# An antibody Fv against a streptococcal copper chaperone

The starting design is an antibody Fv that lies across a helix, a loop and the adjoining strands of a copper chaperone from Streptococcus. All structures and outcomes here are computed, and none is a laboratory measurement.

Target sequence: MEKTYHIDGLKCQGCADNVTKRFSELKKVNDVKVDLDKKEVRITGNPSKWSLKRALKGTNYELGAEI

Starting design: VH: QVQLVQSGAEVKKPGSSVKVSCKASGGTSYAYWIHWVRQAPGQGLEWMGGINIHSGYTDYNQRFKGRVTITADESTSTAYMELSSLRSEDTAVYYCARYGPTYTTRYALYYWGQGTLVTVSS VL: DIVMTQTPLSLSVTPGQPASISCRSSQSLYDSFTGNALHWYLQKPGQSPQLLIYFASNRASGVPDRFSGSGSGTDFTLKISRVEAEDVGVYYCMQTLKKPYTFGQGTKLEIK

This is the structural model for those sequences.
Amino acid sequence: MEKTYHIDGLKCQGCADNVTKRFSELKKVNDVKVDLDKKEVRITGNPSKWSLKRALKGTNYELGAEI
Amino acid sequence: QVQLVQSGAEVKKPGSSVKVSCKASGGTSYAYWIHWVRQAPGQGLEWMGGINIHSGYTDYNQRFKGRVTITADESTSTAYMELSSLRSEDTAVYYCARYGPTYTTRYALYYWGQGTLVTVSS
Amino acid sequence: DIVMTQTPLSLSVTPGQPASISCRSSQSLYDSFTGNALHWYLQKPGQSPQLLIYFASNRASGVPDRFSGSGSGTDFTLKISRVEAEDVGVYYCMQTLKKPYTFGQGTKLEIK
């Protein structure tokens, strides 16, 4: 299953790497792709939105609406 | 430094199975995928499938029609590829490969094992 | 499946001269998240494949700047500005846009 979300707070490639690493640690995440220019993240797997938000806890990144 | 170390060469009879291991060590684990690619003598490269060793997700090349089973042991960072119902056409070098360490090199097969020769003969 | 077609299938090149290898895909390899998912490998005699170029134009770590990649969509090129003896082997293009991942047939480069 593949879902794309808006994600705010991405400013640079280092942010994209950090988001990718955090989401990839979730057991239900198979794959993560970040579009830094569009501020979007494409996730393959079956994670809950809540688990994705929790994975960003303590950062300035904010998971937005599913597209 | 990332290394992919594969199990040794094998000689098998037609109709049997072979299981090749690939242990990953070193480096950063940016993506958890290990992929299998084979090369028959004098032939090109053929992707067989892969596994995300963290999530357990697998993808297979349908060309093998369920003859290939890919598994992993995350605790040892080892992937296994089992090919069943072996034929002489399955004689090949089997490689494991892994994505690169950075955002820009992920989804490129960057690290390769040394290869495992599997010979299928009577 | 995405078919990858390389031309030529073999090259014989005088040392110091340029070489060019073409790779064409049966469909566009562009993805808005990653760019053109096309990679180039060199397999030297008796060795595992080694990555030369990723995402069409980016040189992998340790690859000399005489290697360059270009192209987009369905048409891609690997260029070697000055071929050296160590460049001998078989060159493959590979797509990672869609599974099953697929390779070109290979281009054998020899020194004449």

Numbering runs sequentially along each chain, and binder residues always carry VH or VL. VH Y30 and VH Y32 rest on the target helix, while CDR-H2 meets the stretch from target E25 to N30. CDR-H3 follows the strand from target D31 to V34, and VL F33 lies across that strand and its neighbour. Each mutant is made from and compared with the baseline, the best design so far.

## CDR-H2 and CDR-H3 along the target strand

VH Y57 rests against target N30. In your opinion, does VH Y57→W push the predicted affinity up or down?

Prediction: Neither direction, it seems. Tryptophan also leans on target N30, and its larger ring brings no evident benefit. The starting design remains the baseline.

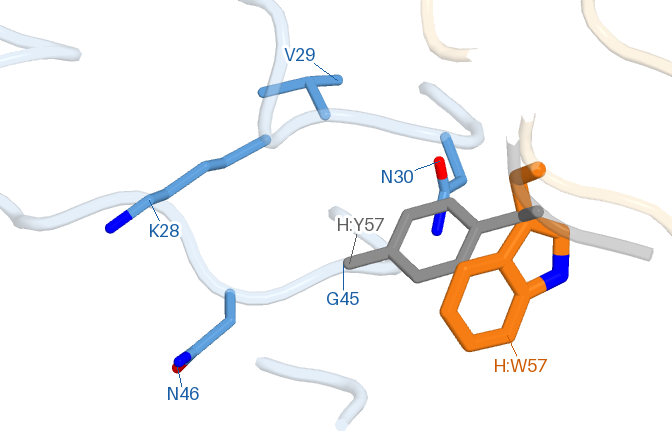
VH Y57→W beside target K28, V29, N30, G45 and N46, with the old side chain gray, the new one orange and target residues blue. Each close-up shows one of several predicted models, with close polar atoms joined by dashes; the description keeps to bonds found in a majority of the models.

VH Y107 lies against target D31 and K33, hydrogen-bonding to D31 and the V32 backbone. How is modelled binding affected by VH Y107→Q?

Prediction: It isn't, really. Glutamine keeps only the contact with target K33. Nearby, VH Y103 loses its backbone hydrogen bond but reaches target L36, and VL T34 leaves target K33. The tyrosine's hydrogen bonds appear dispensable.

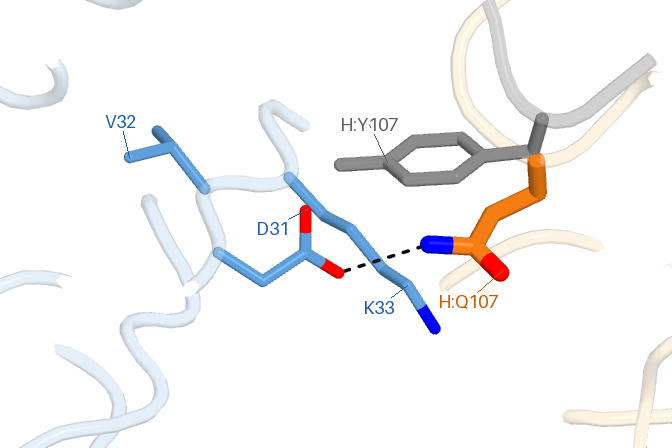
VH Y107→Q with target D31, V32 and K33.

Is the VH Y107→W mutant, which replaces that same tyrosine, expected to bind worse than the baseline?

Prediction: No, they are comparable. Tryptophan covers target D31, V32 and K33 without the tyrosine's hydrogen bonds. New bonds from VH W33 to target D31 and from VH Y103 to the target L36 backbone may compensate.

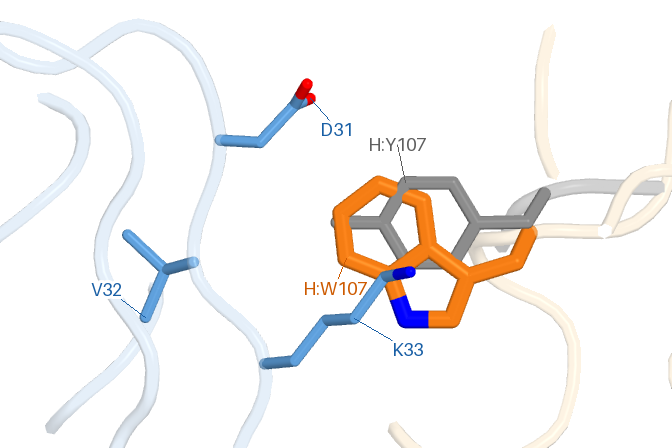
VH Y107→W with target D31, V32 and K33.

VH T104 has no lasting contact with the target. Does VH T104→G strengthen predicted binding?

Prediction: No, it stays about the same. Glycine does not engage the target either, which suggests that the threonine side chain contributes little.

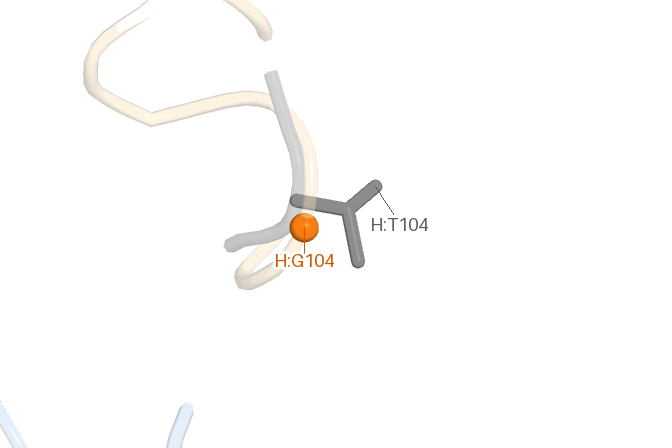
VH T104→G, with no target residue near enough to draw.

VH Y103 touches target Q13, A16 and V34 and hydrogen-bonds to the V34 backbone. Is VH Y103→V expected to make the binder stickier?

Prediction: No, likely unchanged. Valine settles against target D17 and T20, apparently trading one set of contacts for another of similar worth.

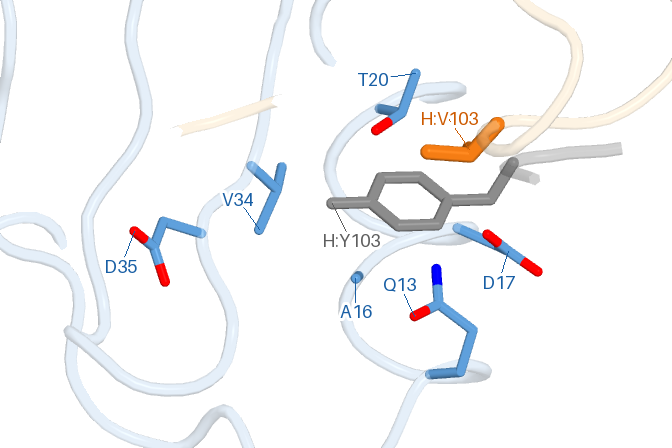
VH Y103→V with target Q13, A16, D17, T20 and V34.

## Around target N30 and V34

VH W33 hydrogen-bonds to the backbone of target N30. Does the VH W33→Q mutant show enhanced predicted affinity over the baseline?

Prediction: Yes, greatly enhanced. Glutamine keeps that bond, and the gains appear elsewhere: VH Y32 presses against target E25, and VH Y57 contacts target K28 and bonds to its backbone. A slimmer, more flexible side chain probably lets the neighbouring residues settle closer. This mutant becomes the baseline.

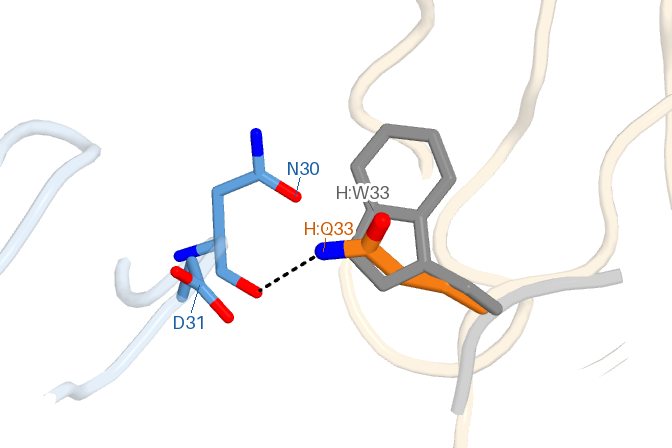
VH W33→Q with target N30 and D31.

VH D59 only grazes target N30. Would you expect VH D59→I to move the computed affinity up or down?

Prediction: Down. Isoleucine finds no stable contact, and VH Y57 loses its hold on target K28 and V29. The aspartate may help position CDR-H2 in a way a branched hydrophobic residue cannot, and it stays.

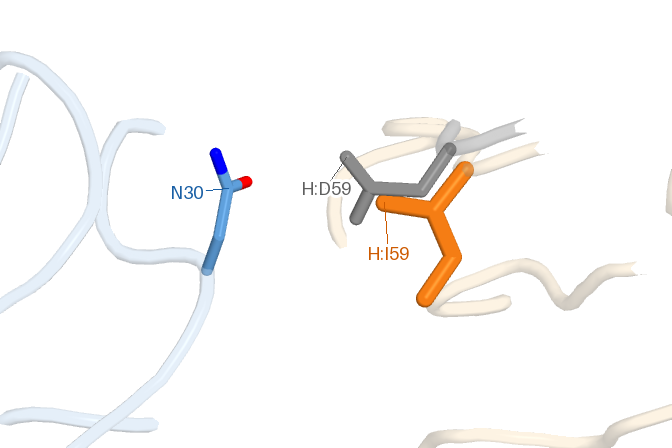
VH D59→I with target N30.

VH Y103 still meets target Q13, A16 and V34. What does VH Y103→P do to predicted binding?

Prediction: Very little. Proline touches target D17 instead, and VH Y32 slips off target S24. As with valine, the tyrosine's ring and hydrogen bond seem replaceable. The baseline is unchanged.

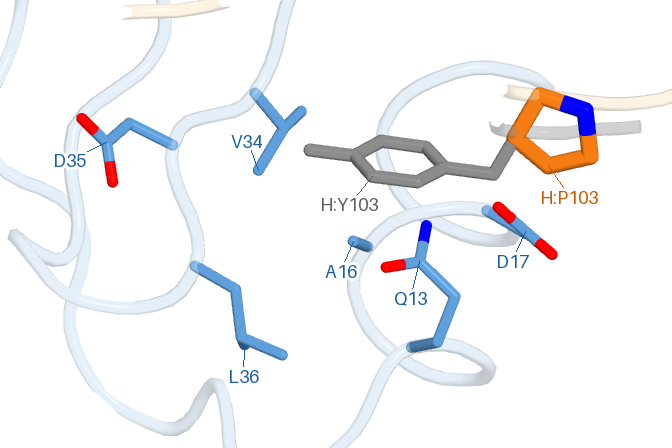
VH Y103→P with target Q13, A16, D17 and V34.

## CDR-L1, CDR-H1 and CDR-H2

VH S55 sits at the fringe of target K27, V29 and N30. VL F33 covers target K33, V34, D35, E40, V41 and R42. Is the VH S55→W + VL F33→D mutant predicted to bind worse than the baseline?

Prediction: Yes, far worse. No reliable binding arrangement emerges, so new contacts cannot be assigned. Aspartate removes a broad ring and would put negative charge near target D35 and E40, while tryptophan could crowd the target loop. This mutant cannot separate the two effects.

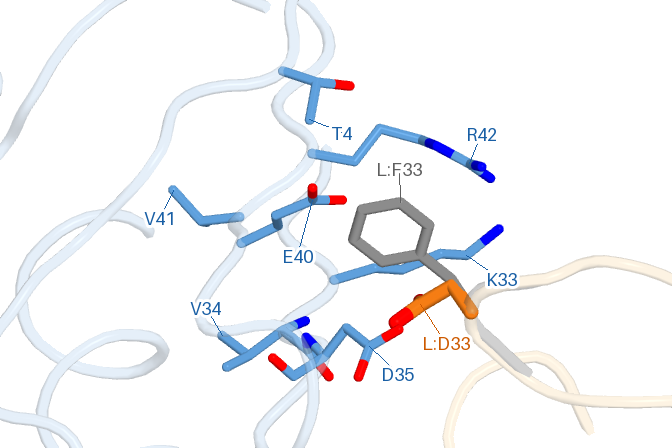
VL F33→D, laid onto the earlier design's pose, with target K33, V34, D35, E40, V41 and R42.

VH Q33 bonds to the target N30 backbone. Does VH Q33→Y strengthen modelled binding?

Prediction: No, it gets weaker. Tyrosine hardly reaches target N30, and VH Y57 lets go of target K28 and V29. New contacts from VH Y30 to target D17 and from VH S55 to target N30 do not make up the loss. Both aromatics tried here trail glutamine, suggesting that bulk hinders the seating of CDR-H2.

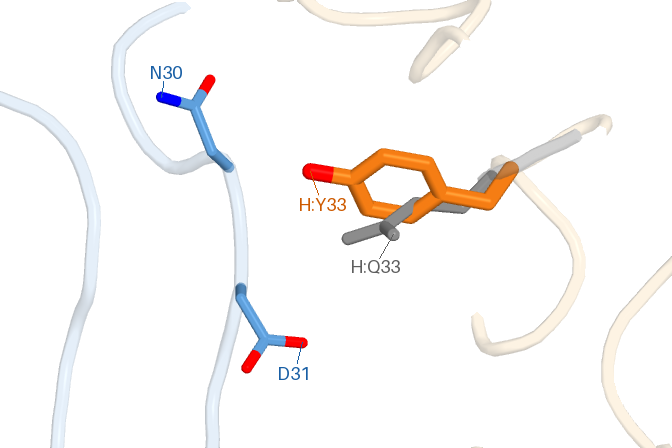
VH Q33→Y with target N30 and D31.

VH Y32 lies on target S24 and E25 and hydrogen-bonds to the latter, while VH S55 skims the target loop. Is VH Y32→D + VH S55→T predicted to make the binder stickier?

Prediction: No, likely much less sticky. The Fv can no longer be placed with confidence. Replacing a ring with an acid beside target E25 plausibly costs packing and adds repulsion, but the threonine may also contribute. Neither substitution is kept.

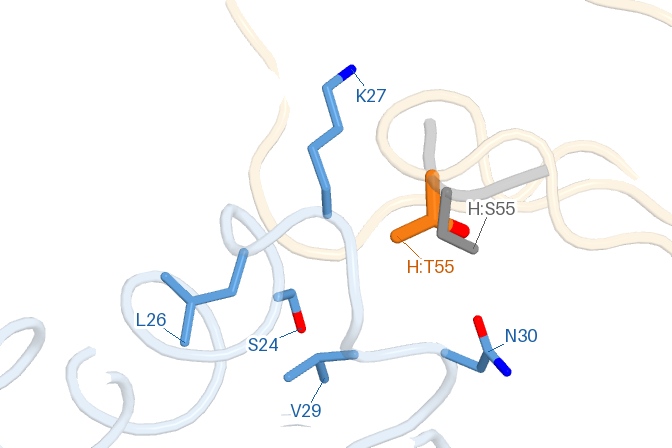
VH S55→T with target S24, L26, K27, V29 and N30.

## CDR-H3 between helix and strand

In the baseline, VH R106 rests on target T20 and hydrogen-bonds to it. Does the VH R106→N mutant show enhanced computed affinity?

Prediction: No, comparable. Asparagine bonds to the target V32 backbone as VH Y107 gives up its own bond there. VH Q33 switches its hydrogen bond from target N30 to D31, and VH Y103 from target V34 to D17. The exchanges seem to cancel, and arginine stays.

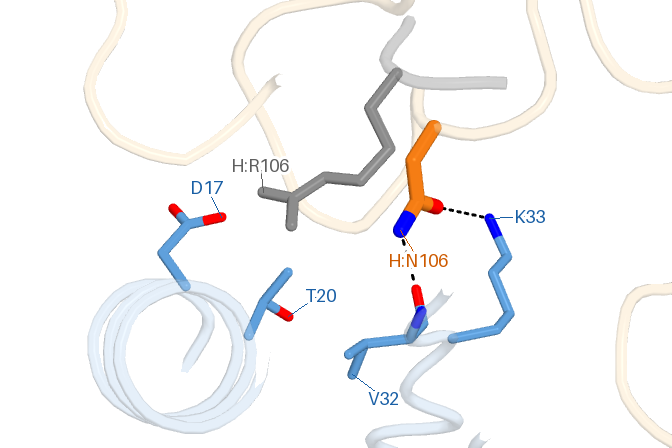
VH R106→N with target D17, T20, V32 and K33.

VH Y107 now contacts target D31 and K33, with a hydrogen bond only to the V32 backbone. Which way do you think VH Y107→E pushes predicted affinity?

Prediction: Neither way, it seems. Glutamate forms a salt bridge with target K33 but also sits near the negative target D31. Attraction and repulsion probably offset each other.

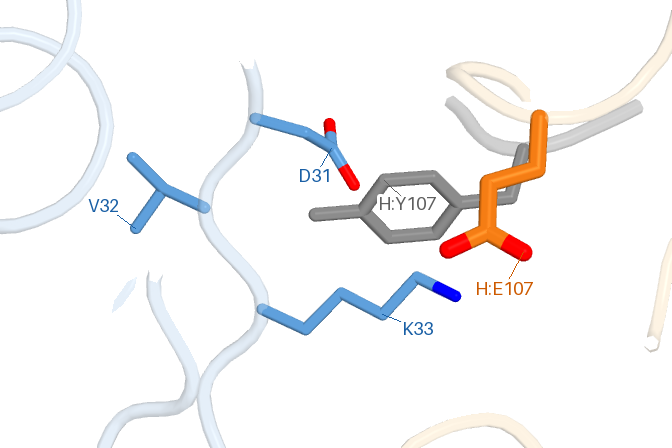
VH Y107→E with target D31, V32 and K33.

VH P101 makes no persistent target contact, whereas VH Y103 touches target Q13, A16 and V34 and bonds to the V34 backbone. How is modelled binding affected by VH P101→L + VH Y103→F?

Prediction: Positively. Leucine also stays off the target, and phenylalanine keeps target Q13 and A16 while losing the hydrogen bond. These contacts do not explain the gain. A change in loop shape is possible, but neither substitution can be credited alone. Both enter the baseline.

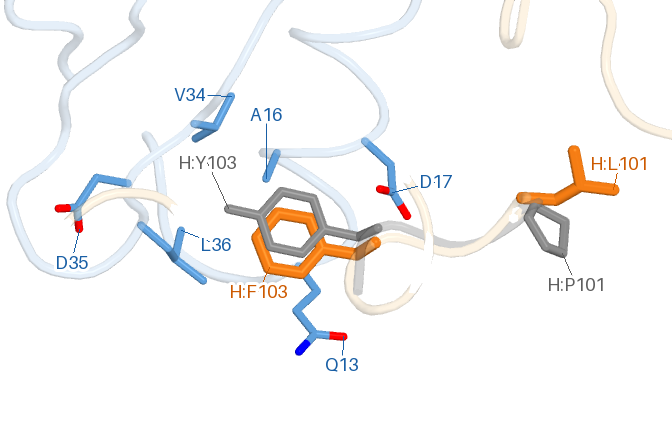
VH P101→L + VH Y103→F with target Q13, A16, D17 and V34.

## The target helix and the charged strand surface

VH Y30 now leans on target K21, and VL F33 still spans the strands bearing target K33 and R42. Is the VH Y30→E + VL F33→D mutant expected to bind worse than the baseline?

Prediction: Yes, much worse. The modelled complex is too uncertain for its contacts to be read. VL F33→D has now appeared in two heavy losses, which casts suspicion on it, although each time another substitution comes with it.

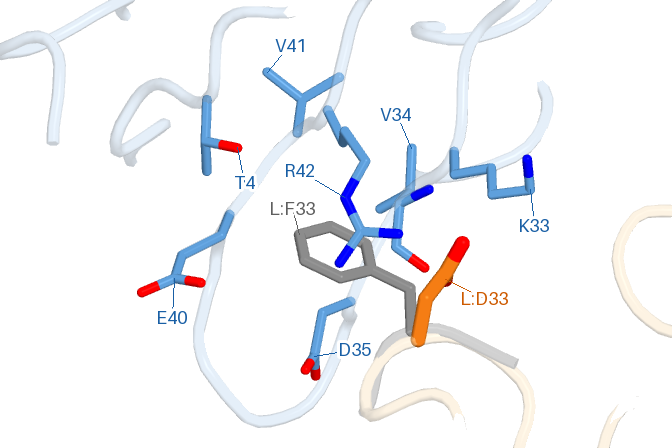
VL F33→D, overlaid on the earlier design's pose, with target K33, V34, D35, E40, V41 and R42.

VH Y107 continues to touch target D31 and K33 and bond to the V32 backbone. Does VH Y107→H strengthen predicted binding?

Prediction: Yes, it does. Histidine keeps the packing and hydrogen-bonds to target D31 in place of the V32 backbone, while VH Q33 adds a bond to target N30. A compact polar ring may fit here better than either larger rings or flexible chains, though those alternatives were tried on earlier baselines. The substitution is carried forward.

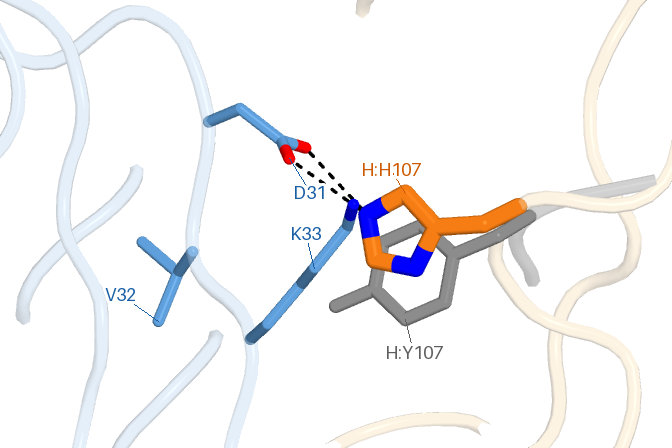
VH Y107→H with target D31, V32 and K33.

VL F33 lies over target K33 to D35 and E40 to R42. Is VL F33→E expected to make the binder stickier?

Prediction: No, likely far less sticky. The mutant has no dependable placement on the target, and here a single substitution is responsible. The ring probably rests on the nonpolar parts of this patch. An acid would lose that packing and face target D35 and E40, which also fits both mutants carrying aspartate here.

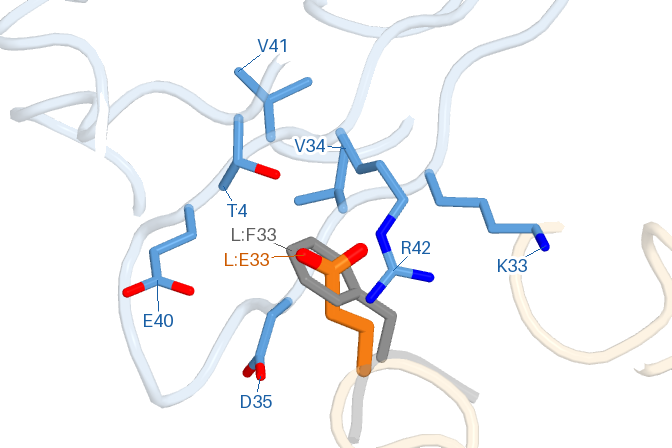
VL F33→E, laid onto the earlier design's pose, with target K33, V34, D35, E40, V41 and R42.

## The whole interface

The best design of the series carries VH W33→Q + VH P101→L + VH Y103→F + VH Y107→H. It is predicted to bind far better than the start, with a confidently modelled interface.

Final design: VH: QVQLVQSGAEVKKPGSSVKVSCKASGGTSYAYQIHWVRQAPGQGLEWMGGINIHSGYTDYNQRFKGRVTITADESTSTAYMELSSLRSEDTAVYYCARYGLTFTTRHALYYWGQGTLVTVSS VL: DIVMTQTPLSLSVTPGQPASISCRSSQSLYDSFTGNALHWYLQKPGQSPQLLIYFASNRASGVPDRFSGSGSGTDFTLKISRVEAEDVGVYYCMQTLKKPYTFGQGTKLEIK

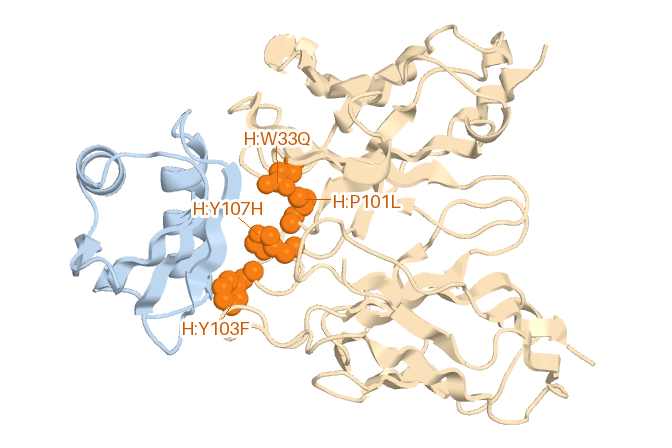
The final complex, with the target pale blue, the binder pale orange and side chains that differ from the start as orange spheres.

The predictions favor modestly sized hydrogen-bonding side chains facing target N30 and D31: glutamine at VH 33 and histidine at VH 107. They favor phenylalanine at VL 33, across the two target strands, and VH L101 with VH F103 as a pair. VH D59 is worth keeping, apparently because it supports VH Y57 against the target loop.

VH Y30 and VH Y32 supply rings against the helix, though neither is varied alone. VH N52 and VH H54 bond to the target backbone, and salt bridges join VH E74 to target K27 and VL D31 to target R42, all untested by substitution. VH 103, 104 and 106 tolerate the replacements tried.

The predictions argue against bulky aromatics at VH 33, isoleucine at VH 59 and especially an acid at VL 33. With less certainty, they also discourage an acid at VH 32, beside target E25.